Mutating a minibinder against a DUF4365 domain-containing protein from a Chloroflexota bacterium

Target sequence: MADASADRALSFVVEQLAQRDLMLFRPIGTSMEVDLAVRGGDGRYVEVRVRSAADGTRTFEVPRLRDRPNLFIVGVVWDGGAPSESWVLPAHVFDRFADGAPNGPRTLDLDADEAEPLGERLAVYKDRWALIAEFSKFHSTLSDPLALQVPLAMG

Starting binder: SERKRRKLESVERAMRRLLAVYRALVKSGTMTEYPSDIVELYGRYLGSQYKDILNGRDDDYDSKYIPLN

Backbone model:
């Protein structure tokens, strides 16, 4: 039962990333804190942990967070059984704003703080699939300056 | 060791190239329009890689992942 929600969230994230021409990978084995990966330049991987919000909430729980610069936590929020929000959070952002002890379960509640809810403070990460895509492509961009789309003098 | 030194030099070259890209974006005025957080995240990644090499933890990540079918 709980696996069905996690499976739907993972499938949704795979679909979103695949639409951006990213090559997707899955971890070997079952002990991973990573659900999928995107291979970047020079064989470096961008790692993704997918979290499905509990029904009726905008809350994501991670049993243990190990903050790595190449790790993203992608949270999926549901409305009527369909994905309604995606939150593409670098692991260090999740770590900064999540409740819980560093070595225990961590919880990020987008509705926390009545005066300025976390969802408003973190709005830049809502539906920001480009963050993963651009991060994974950045090594190739460093190798080809024209790929940066840096404006050259158009005149 | 010599291999370790070469790996560190490779990461250092990538860091210098990243800095050159950053400076070019700032000079062109595109830093306010281009996602500066991507540059910051990649810089953090290179720093982590540097630390891992220093500590002998430069594992082959390709052996950890297979293509999604």
């Amino acid at each position: 039962m709980a696996d069905a929600s996690a499976d739907r969230a993972l499938s949704f994230v795979v679909e979103q990333l695949a639409q951006r021409d990213l090559m997707l990978f899955r971890p070997i084995g079952t002990s991973m804190e990573v659900d999928l990966a995107v291979r970047g330049g020079d064989g470096r991987y961008v790692e993704v942990r997918v979290r499905s919000a509990a029904d009726g909430t905008r809350t994501f729980e991670v049993p243990r967070l190990r903050d790595r610069p190449n790790l993203f936590i992608v949270g999926v929020v549901w409305d009527g059984g369909a994905p309604s929000e995606s939150w593409v959070l670098p692991a260090h952002v999740f770590d900064r704003f999540a409740d819980g002890a560093p070595n225990g379960p961590r919880t990020l509640d987008l509705d926390a703080d009545e005066a300025e809810p976390l969802g408003e403070r973190l709005a830049v990460y809502k539906d920001r699939w480009a963050l993963i895509a651009e991060f994974s492509k950045f090594h190739s961009t460093l190798s080809d300056p024209l790929a940066l789309q840096v404006p050259l003098a158009m005149g | 060791s010599e291999r370790k030194r070469r790996k560190l030099e490779s990461v250092e070259r990538a860091m210098r190239r990243l800095l050159a890209v950053y400076r070019a974006l700032v000079k062109s005025g595109t830093m306010t329009e281009y996602p500066s957080d991507i540059v910051e995240l990649y810089g953090r990644y290179l720093g982590s890689q540097y630390k891992d090499i220093l500590n002998g933890r430069d594992d082959d990540y390709d052996s950890k992942y297979i293509p999604l079918n």

Nothing here was tested at the bench, so all structures and all effects on binding are computed predictions.

Round 1. After I38V+Q49L, the binder was predicted to hold the target about as tightly as the starting design, which remained the incumbent. Both sites lay in the binder's second helix. The shorter Val38 still met the target's Glu134 and Phe138 but no longer reached Leu131. Leu49 lay against the target's Arg44 without the hydrogen bond Gln49 had made. Either these losses mattered little or something offset them, perhaps a new contact between the binder's Tyr34 and the target's Ala130.

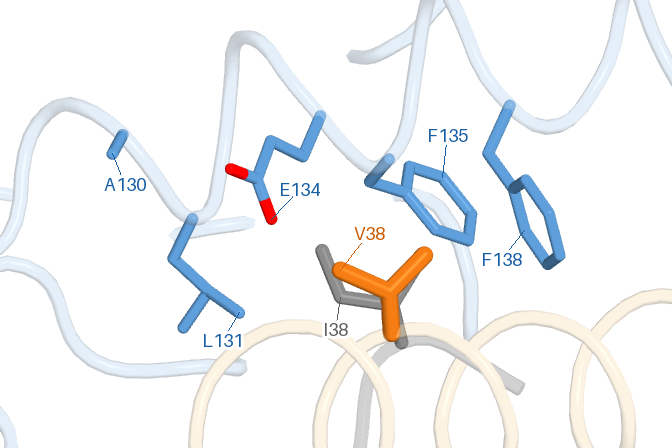
I38V near target Leu131, Glu134 and Phe138, with the old side chain gray, the new one orange and target residues blue. The close-ups each come from a single predicted structure, whose polar contacts are dashed; the text follows the consensus of the predictions, so the two can differ.

Round 2. The pair V39G+Y45N was predicted to underperform the incumbent and was dropped. The binder's Val39 had only grazed the target's Phe138, but its Tyr45 had rested against the target's Arg44, Pro69, Asn70 and Phe135. The variant could not be placed reliably. Asparagine is probably too small to cover that patch, and glycine may have loosened the second helix.

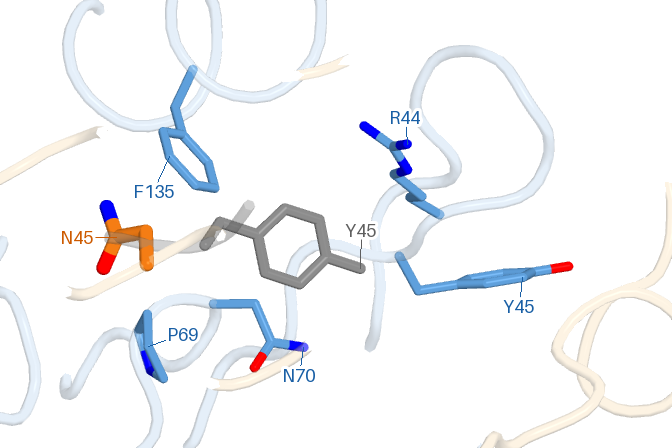
Y45N laid onto the earlier pose, with target Arg44, Pro69, Asn70 and Phe135.

Round 3. The modelled effect of Y42F+Q49L was to strengthen binding, and this became the incumbent. Without its hydroxyl, binder residue 42 lost a hydrogen bond to the target's Arg44, kept Phe135 and Phe138, and traded His139 and Leu142 for Thr141. Leu49 again lay against the target's Arg44. The whole binder shifted: its Asp37 lost a salt bridge to the target's Arg128, while its Glu33 gained bridges to Arg96 and Arg121. The gain may have come from this new seating more than from either side chain.

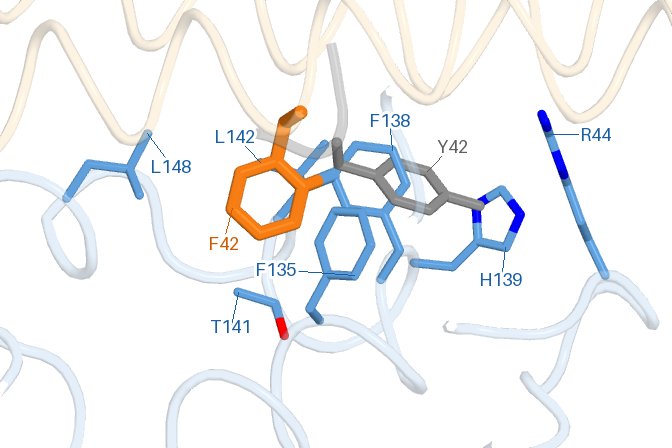
Y42F among target Arg44, Phe135, Phe138, Thr141 and Leu142.

Round 4. With L46M+D62L, the predicted hold was far looser than the incumbent's, and no dependable pose emerged. The binder's Leu46 had touched the target's Phe138. Its Asp62, in the third helix, had formed a salt bridge with the target's Arg39 and a hydrogen bond with the target's Tyr45. Leucine can make neither, so D62L looked the likelier cause, though it was not tested alone.

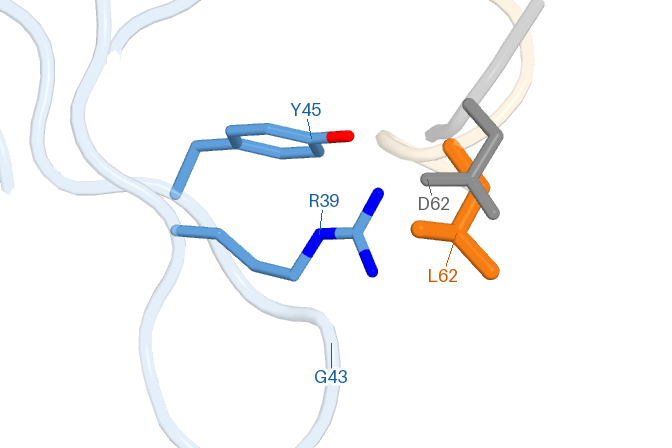
D62L beside target Arg39, Gly43 and Tyr45.

Round 5. Y34I+D37H fell far short of the incumbent in predicted binding. In the second helix, the binder's Tyr34 had lain against the target's Val124, Tyr125 and Pro151, while its Asp37 had paired with Arg96 and hydrogen-bonded to Tyr125. The variant's placement was uncertain, but giving up both a broad ring and a negative charge plausibly undid this end of the interface.

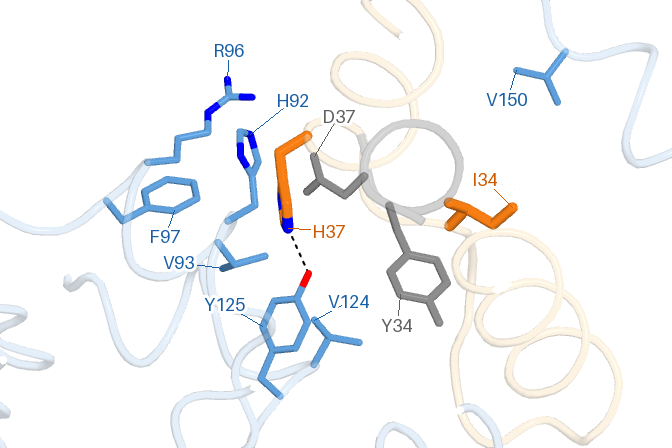
Y34I and D37H with target Arg96, Val124 and Tyr125.

Round 6. K51E+I66H was expected to strengthen binding and took over as the incumbent. Binder position 51 made no lasting target contact as either residue. On the binder's strand, His66 kept the backbone hydrogen bond to the target's Arg26 and the contact with Ile28, but lost Ile66's packing against Arg26. Elsewhere, the binder's Tyr34 reached the target's Leu152, and its Lys64 reached Met32. These small changes did not clearly explain the gain.

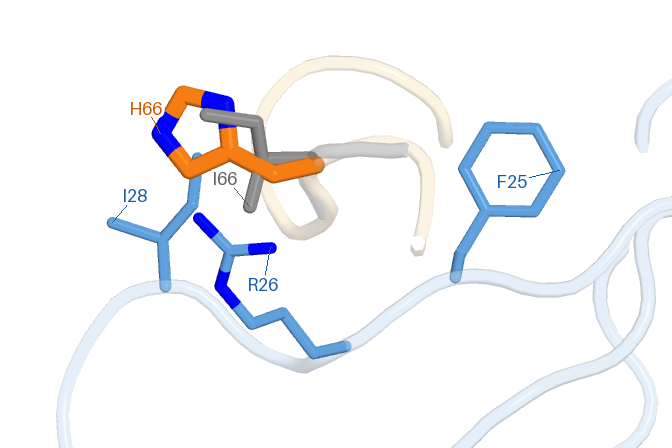
I66H next to target Phe25, Arg26 and Ile28.

Round 7. After L41H+P67K, the modelled grip was much weaker than the incumbent's, with no trustworthy pose. The binder's Leu41 had nestled among the target's Phe72, Pro90, His92 and Phe135, a largely nonpolar pocket that probably suits histidine poorly. Replacing the binder's Pro67 also put a flexible, charged side chain where a rigid ring had met the target's Phe25.

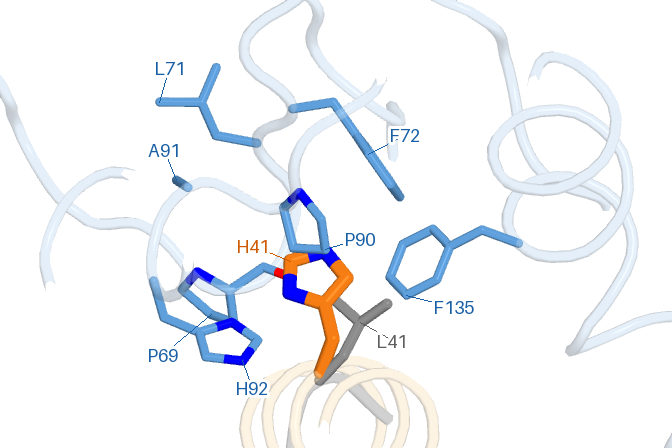
L41H among target Phe72, Pro90, His92 and Phe135.

Round 8. The set R44K+S48I was computed to underperform the incumbent by a wide margin. The binder's Arg44 had bridged to the target's Asp67 and leaned on Pro69 and His92. Its Ser48, a helical turn later, had touched Pro69 and hydrogen-bonded to the target's own Arg44. No reliable pose was found. Lysine keeps the charge but lacks arginine's flat head, and isoleucine swaps a hydroxyl for bulk, so either could have spoiled the fit.

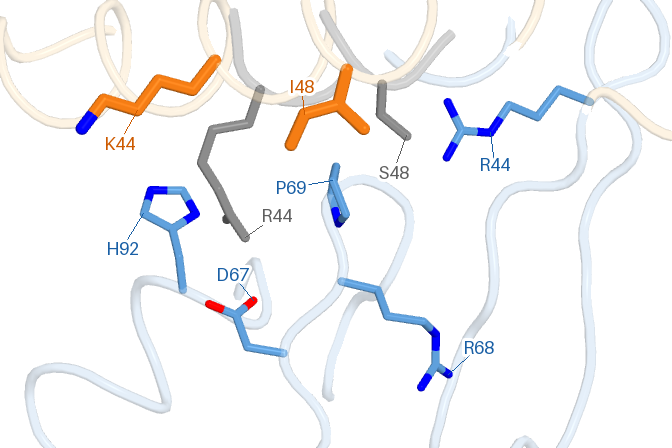
R44K and S48I laid onto the earlier pose, with target Arg44, Asp67, Pro69 and His92.

Round 9. What L25R+L49Q did to predicted binding was weaken it greatly, leaving the pose unresolved. The binder's Leu25, in the first helix, had only brushed the target's Gln149, and its Leu49 had contacted His139. Such modest contacts did not account for the drop, especially as the starting design had tolerated Gln49. Leu25 may have supported the binder's own fold.

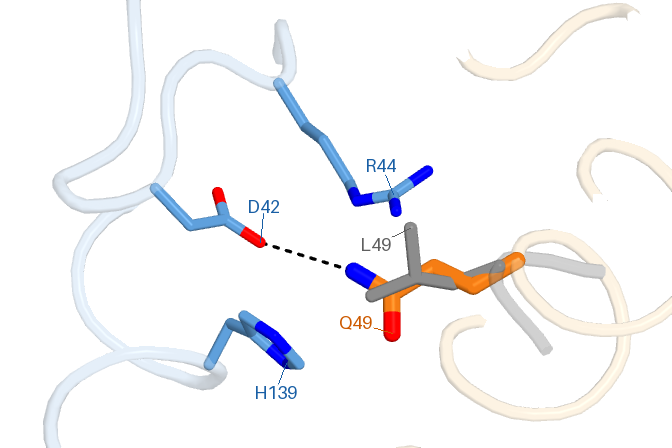
L49Q near target Asp42, Arg44 and His139.

Round 10. With L18Y+Y65H, the binder was expected to hold far more loosely than the incumbent. Its Leu18, in the first helix, had touched the target's Leu148. Its Tyr65, on the strand, had sat among the target's Phe25, Pro27, Met32, Ala37 and Tyr45 and hydrogen-bonded to Glu47. The new arrangement was uncertain, but histidine would probably underfill that site, and tyrosine may have crowded position 18.

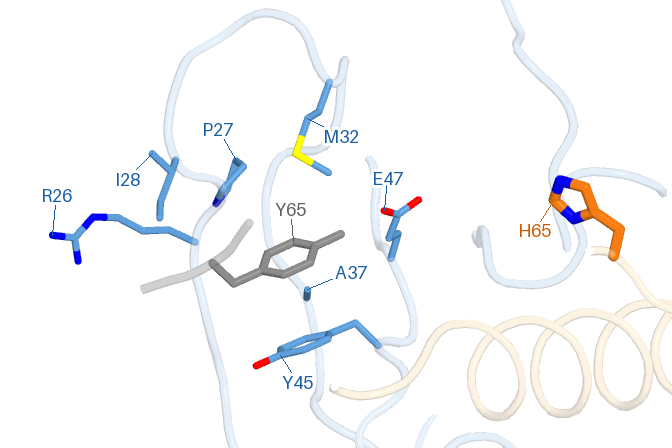
Y65H laid onto the earlier pose, with target Pro27, Met32, Ala37, Tyr45 and Glu47.

Round 11. D37M+H66F ranked far below the incumbent in predicted binding. The binder's Phe66 kept the contacts His66 had made. Its Met37, however, left the target's His92, Val93 and Arg96 for Val124, Tyr125 and Leu131. The binder's Glu33 also lost its bridges to the target's Arg96 and Arg121, and its Val21 left Leu148. The new nonpolar contacts apparently could not replace the charge pairing.

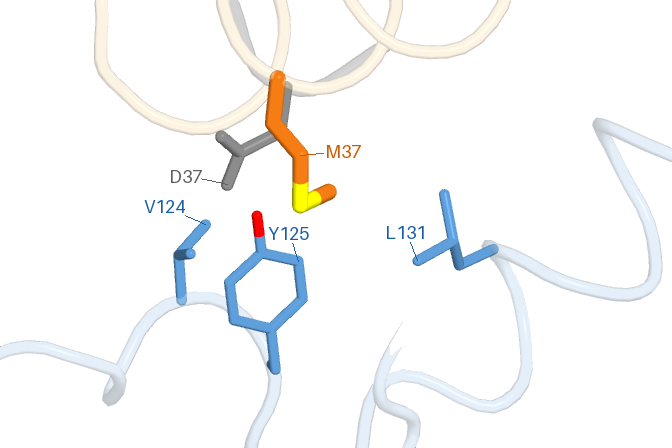
D37M with target Val124, Tyr125 and Leu131, the old binder laid onto the new pose.

Round 12. The computed effect of D62E+Y65F was a large weakening, with no credible pose. Both mutations were conservative. Glutamate lengthened the binder side chain that had engaged the target's Arg39 and Tyr45, and phenylalanine removed the hydroxyl that had bonded to Glu47. This suggested that exact polar geometry mattered at one or both sites.

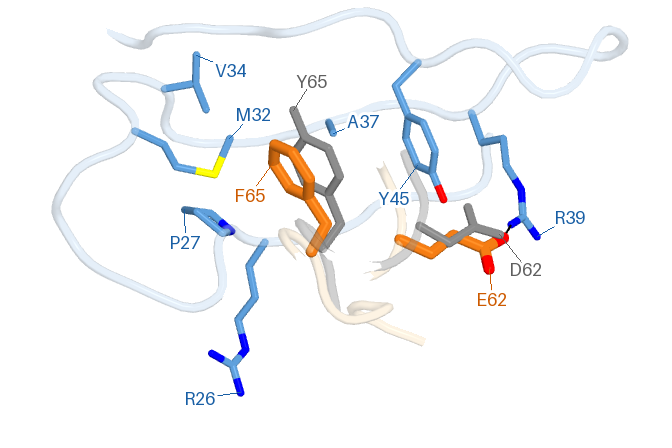
Y65F and D62E with target Pro27, Met32, Arg39 and Tyr45.

Round 13. After L25Q+H66K, the predicted hold was looser than the incumbent's. The binder's Gln25 made no stable target contact. Its Lys66 kept the backbone bond to the target's Arg26 but brought a positive charge close to that arginine, which was probably unfavorable. The binder's Glu33 salt bridges and its Val21 contact with the target's Leu148 disappeared too.

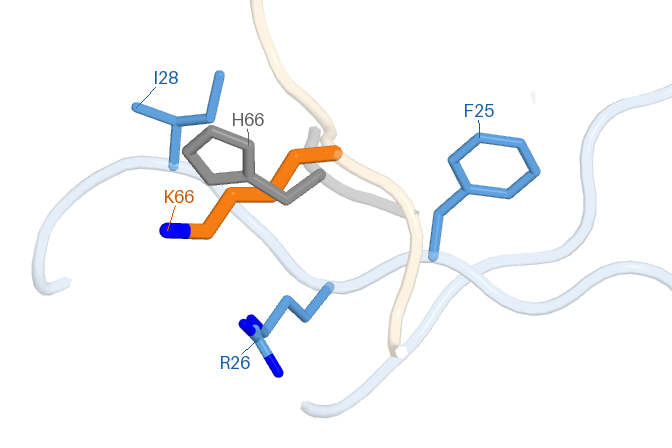
H66K beside target Phe25, Arg26 and Ile28.

Round 14. The pair L18V+D52M was predicted to do far worse than the incumbent and could not be positioned with confidence. The binder's Leu18 had met the target's Leu148, while its Asp52 had only skimmed the target's Arg44. Valine is shorter and less comfortable in a helix, and methionine removed a negative charge near an arginine, but the contacts did not settle which mattered.

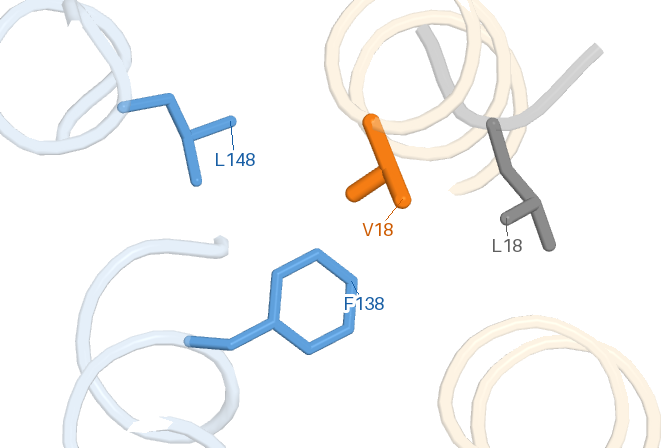
L18V near target Phe138 and Leu148.

Round 15. What L25T+Y65W did to modelled binding was weaken it sharply. The binder's Thr25 had no persistent target contact. Its Trp65 spread farther than tyrosine, reaching the target's Arg26 and Val34, but made no hydrogen bond to Glu47. The binder's Glu33, Leu41 and Arg44 also lost the target's Arg96, Phe72 and Pro69, respectively. The larger ring may have levered the second helix out of place.

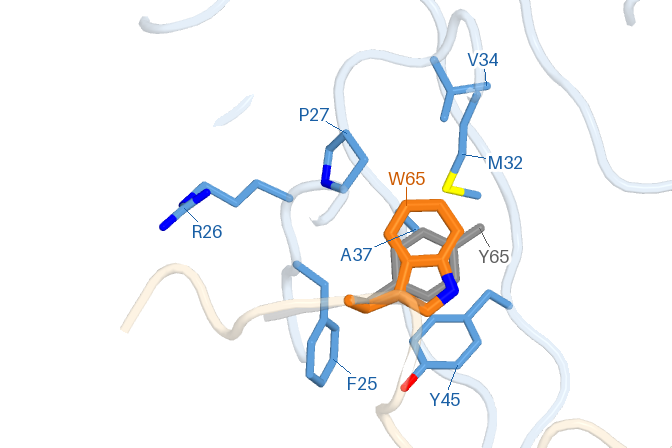
Y65W among target Phe25, Arg26, Pro27, Met32, Val34 and Tyr45.

Round 16. With V21I+F42Y, the binder was predicted to hold far more tightly than the incumbent, and replaced it. In the first helix, Ile21 kept the target's Pro145 and Leu148 and added Leu142. The restored binder Tyr42 kept the target's Phe135, Phe138 and Leu148, also reached Leu142, and hydrogen-bonded to the Phe135 backbone. Its hydroxyl had originally bonded to the target's Arg44, so its value may have depended on the pose. Neither mutation was isolated.

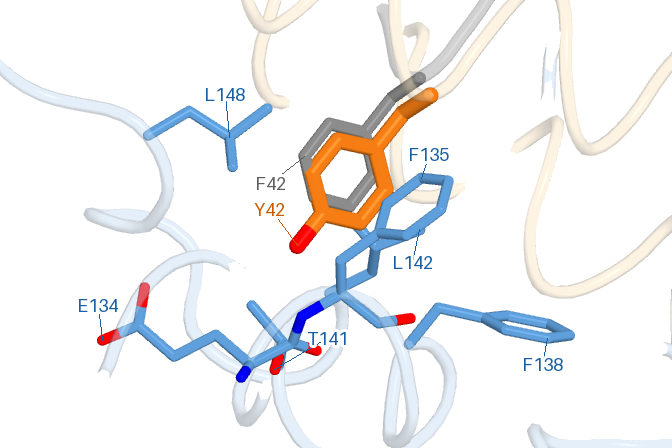
F42Y among target Phe135, Phe138, Leu142 and Leu148.

That design was the best overall, with a confidently modelled interface and far stronger predicted binding than the start. Its net mutations were V21I+Q49L+K51E+I66H.

Final binder: SERKRRKLESVERAMRRLLAIYRALVKSGTMTEYPSDIVELYGRYLGSLYEDILNGRDDDYDSKYHPLN

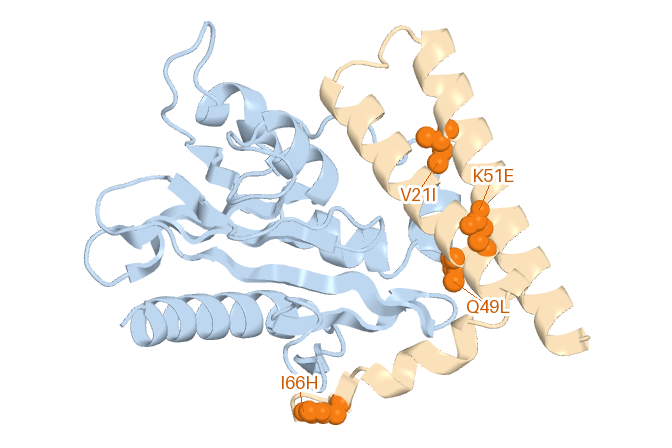
The final complex, with the target pale blue, the binder pale orange and side chains that differ from the start as orange spheres.

Since mutations came in pairs, preferences at single positions remain inferences. The predictions favored nonpolar coverage of the target's Phe135, Phe138, Leu142 and Leu148 by the binder's Leu18, Ile21, Tyr42 and Tyr45, with Leu41 in the pocket by Phe72 and Pro90 and Tyr34 against Val124 and Tyr125. They favored acidic binder residues opposite the target's arginines: Glu33 and Asp37 at Arg96, Glu33 also at Arg121, and Asp62 at Arg39. The binder's Arg44 suited the target's Asp67, and a small, polar Ser48 suited the space beside Pro69. They also favored backbone pairing of binder residues 64 to 68 along target residues 24 to 28, with the binder's Tyr65 filling its pocket and bonding to Glu47.

The predictions argued against removing those acidic groups, putting a polar side chain at binder position 41, or placing lysine beside the target's Arg26. Every variant that replaced the binder's Leu18, Leu25, Asp62 or Tyr65 was predicted to bind more weakly, even when the swap looked conservative.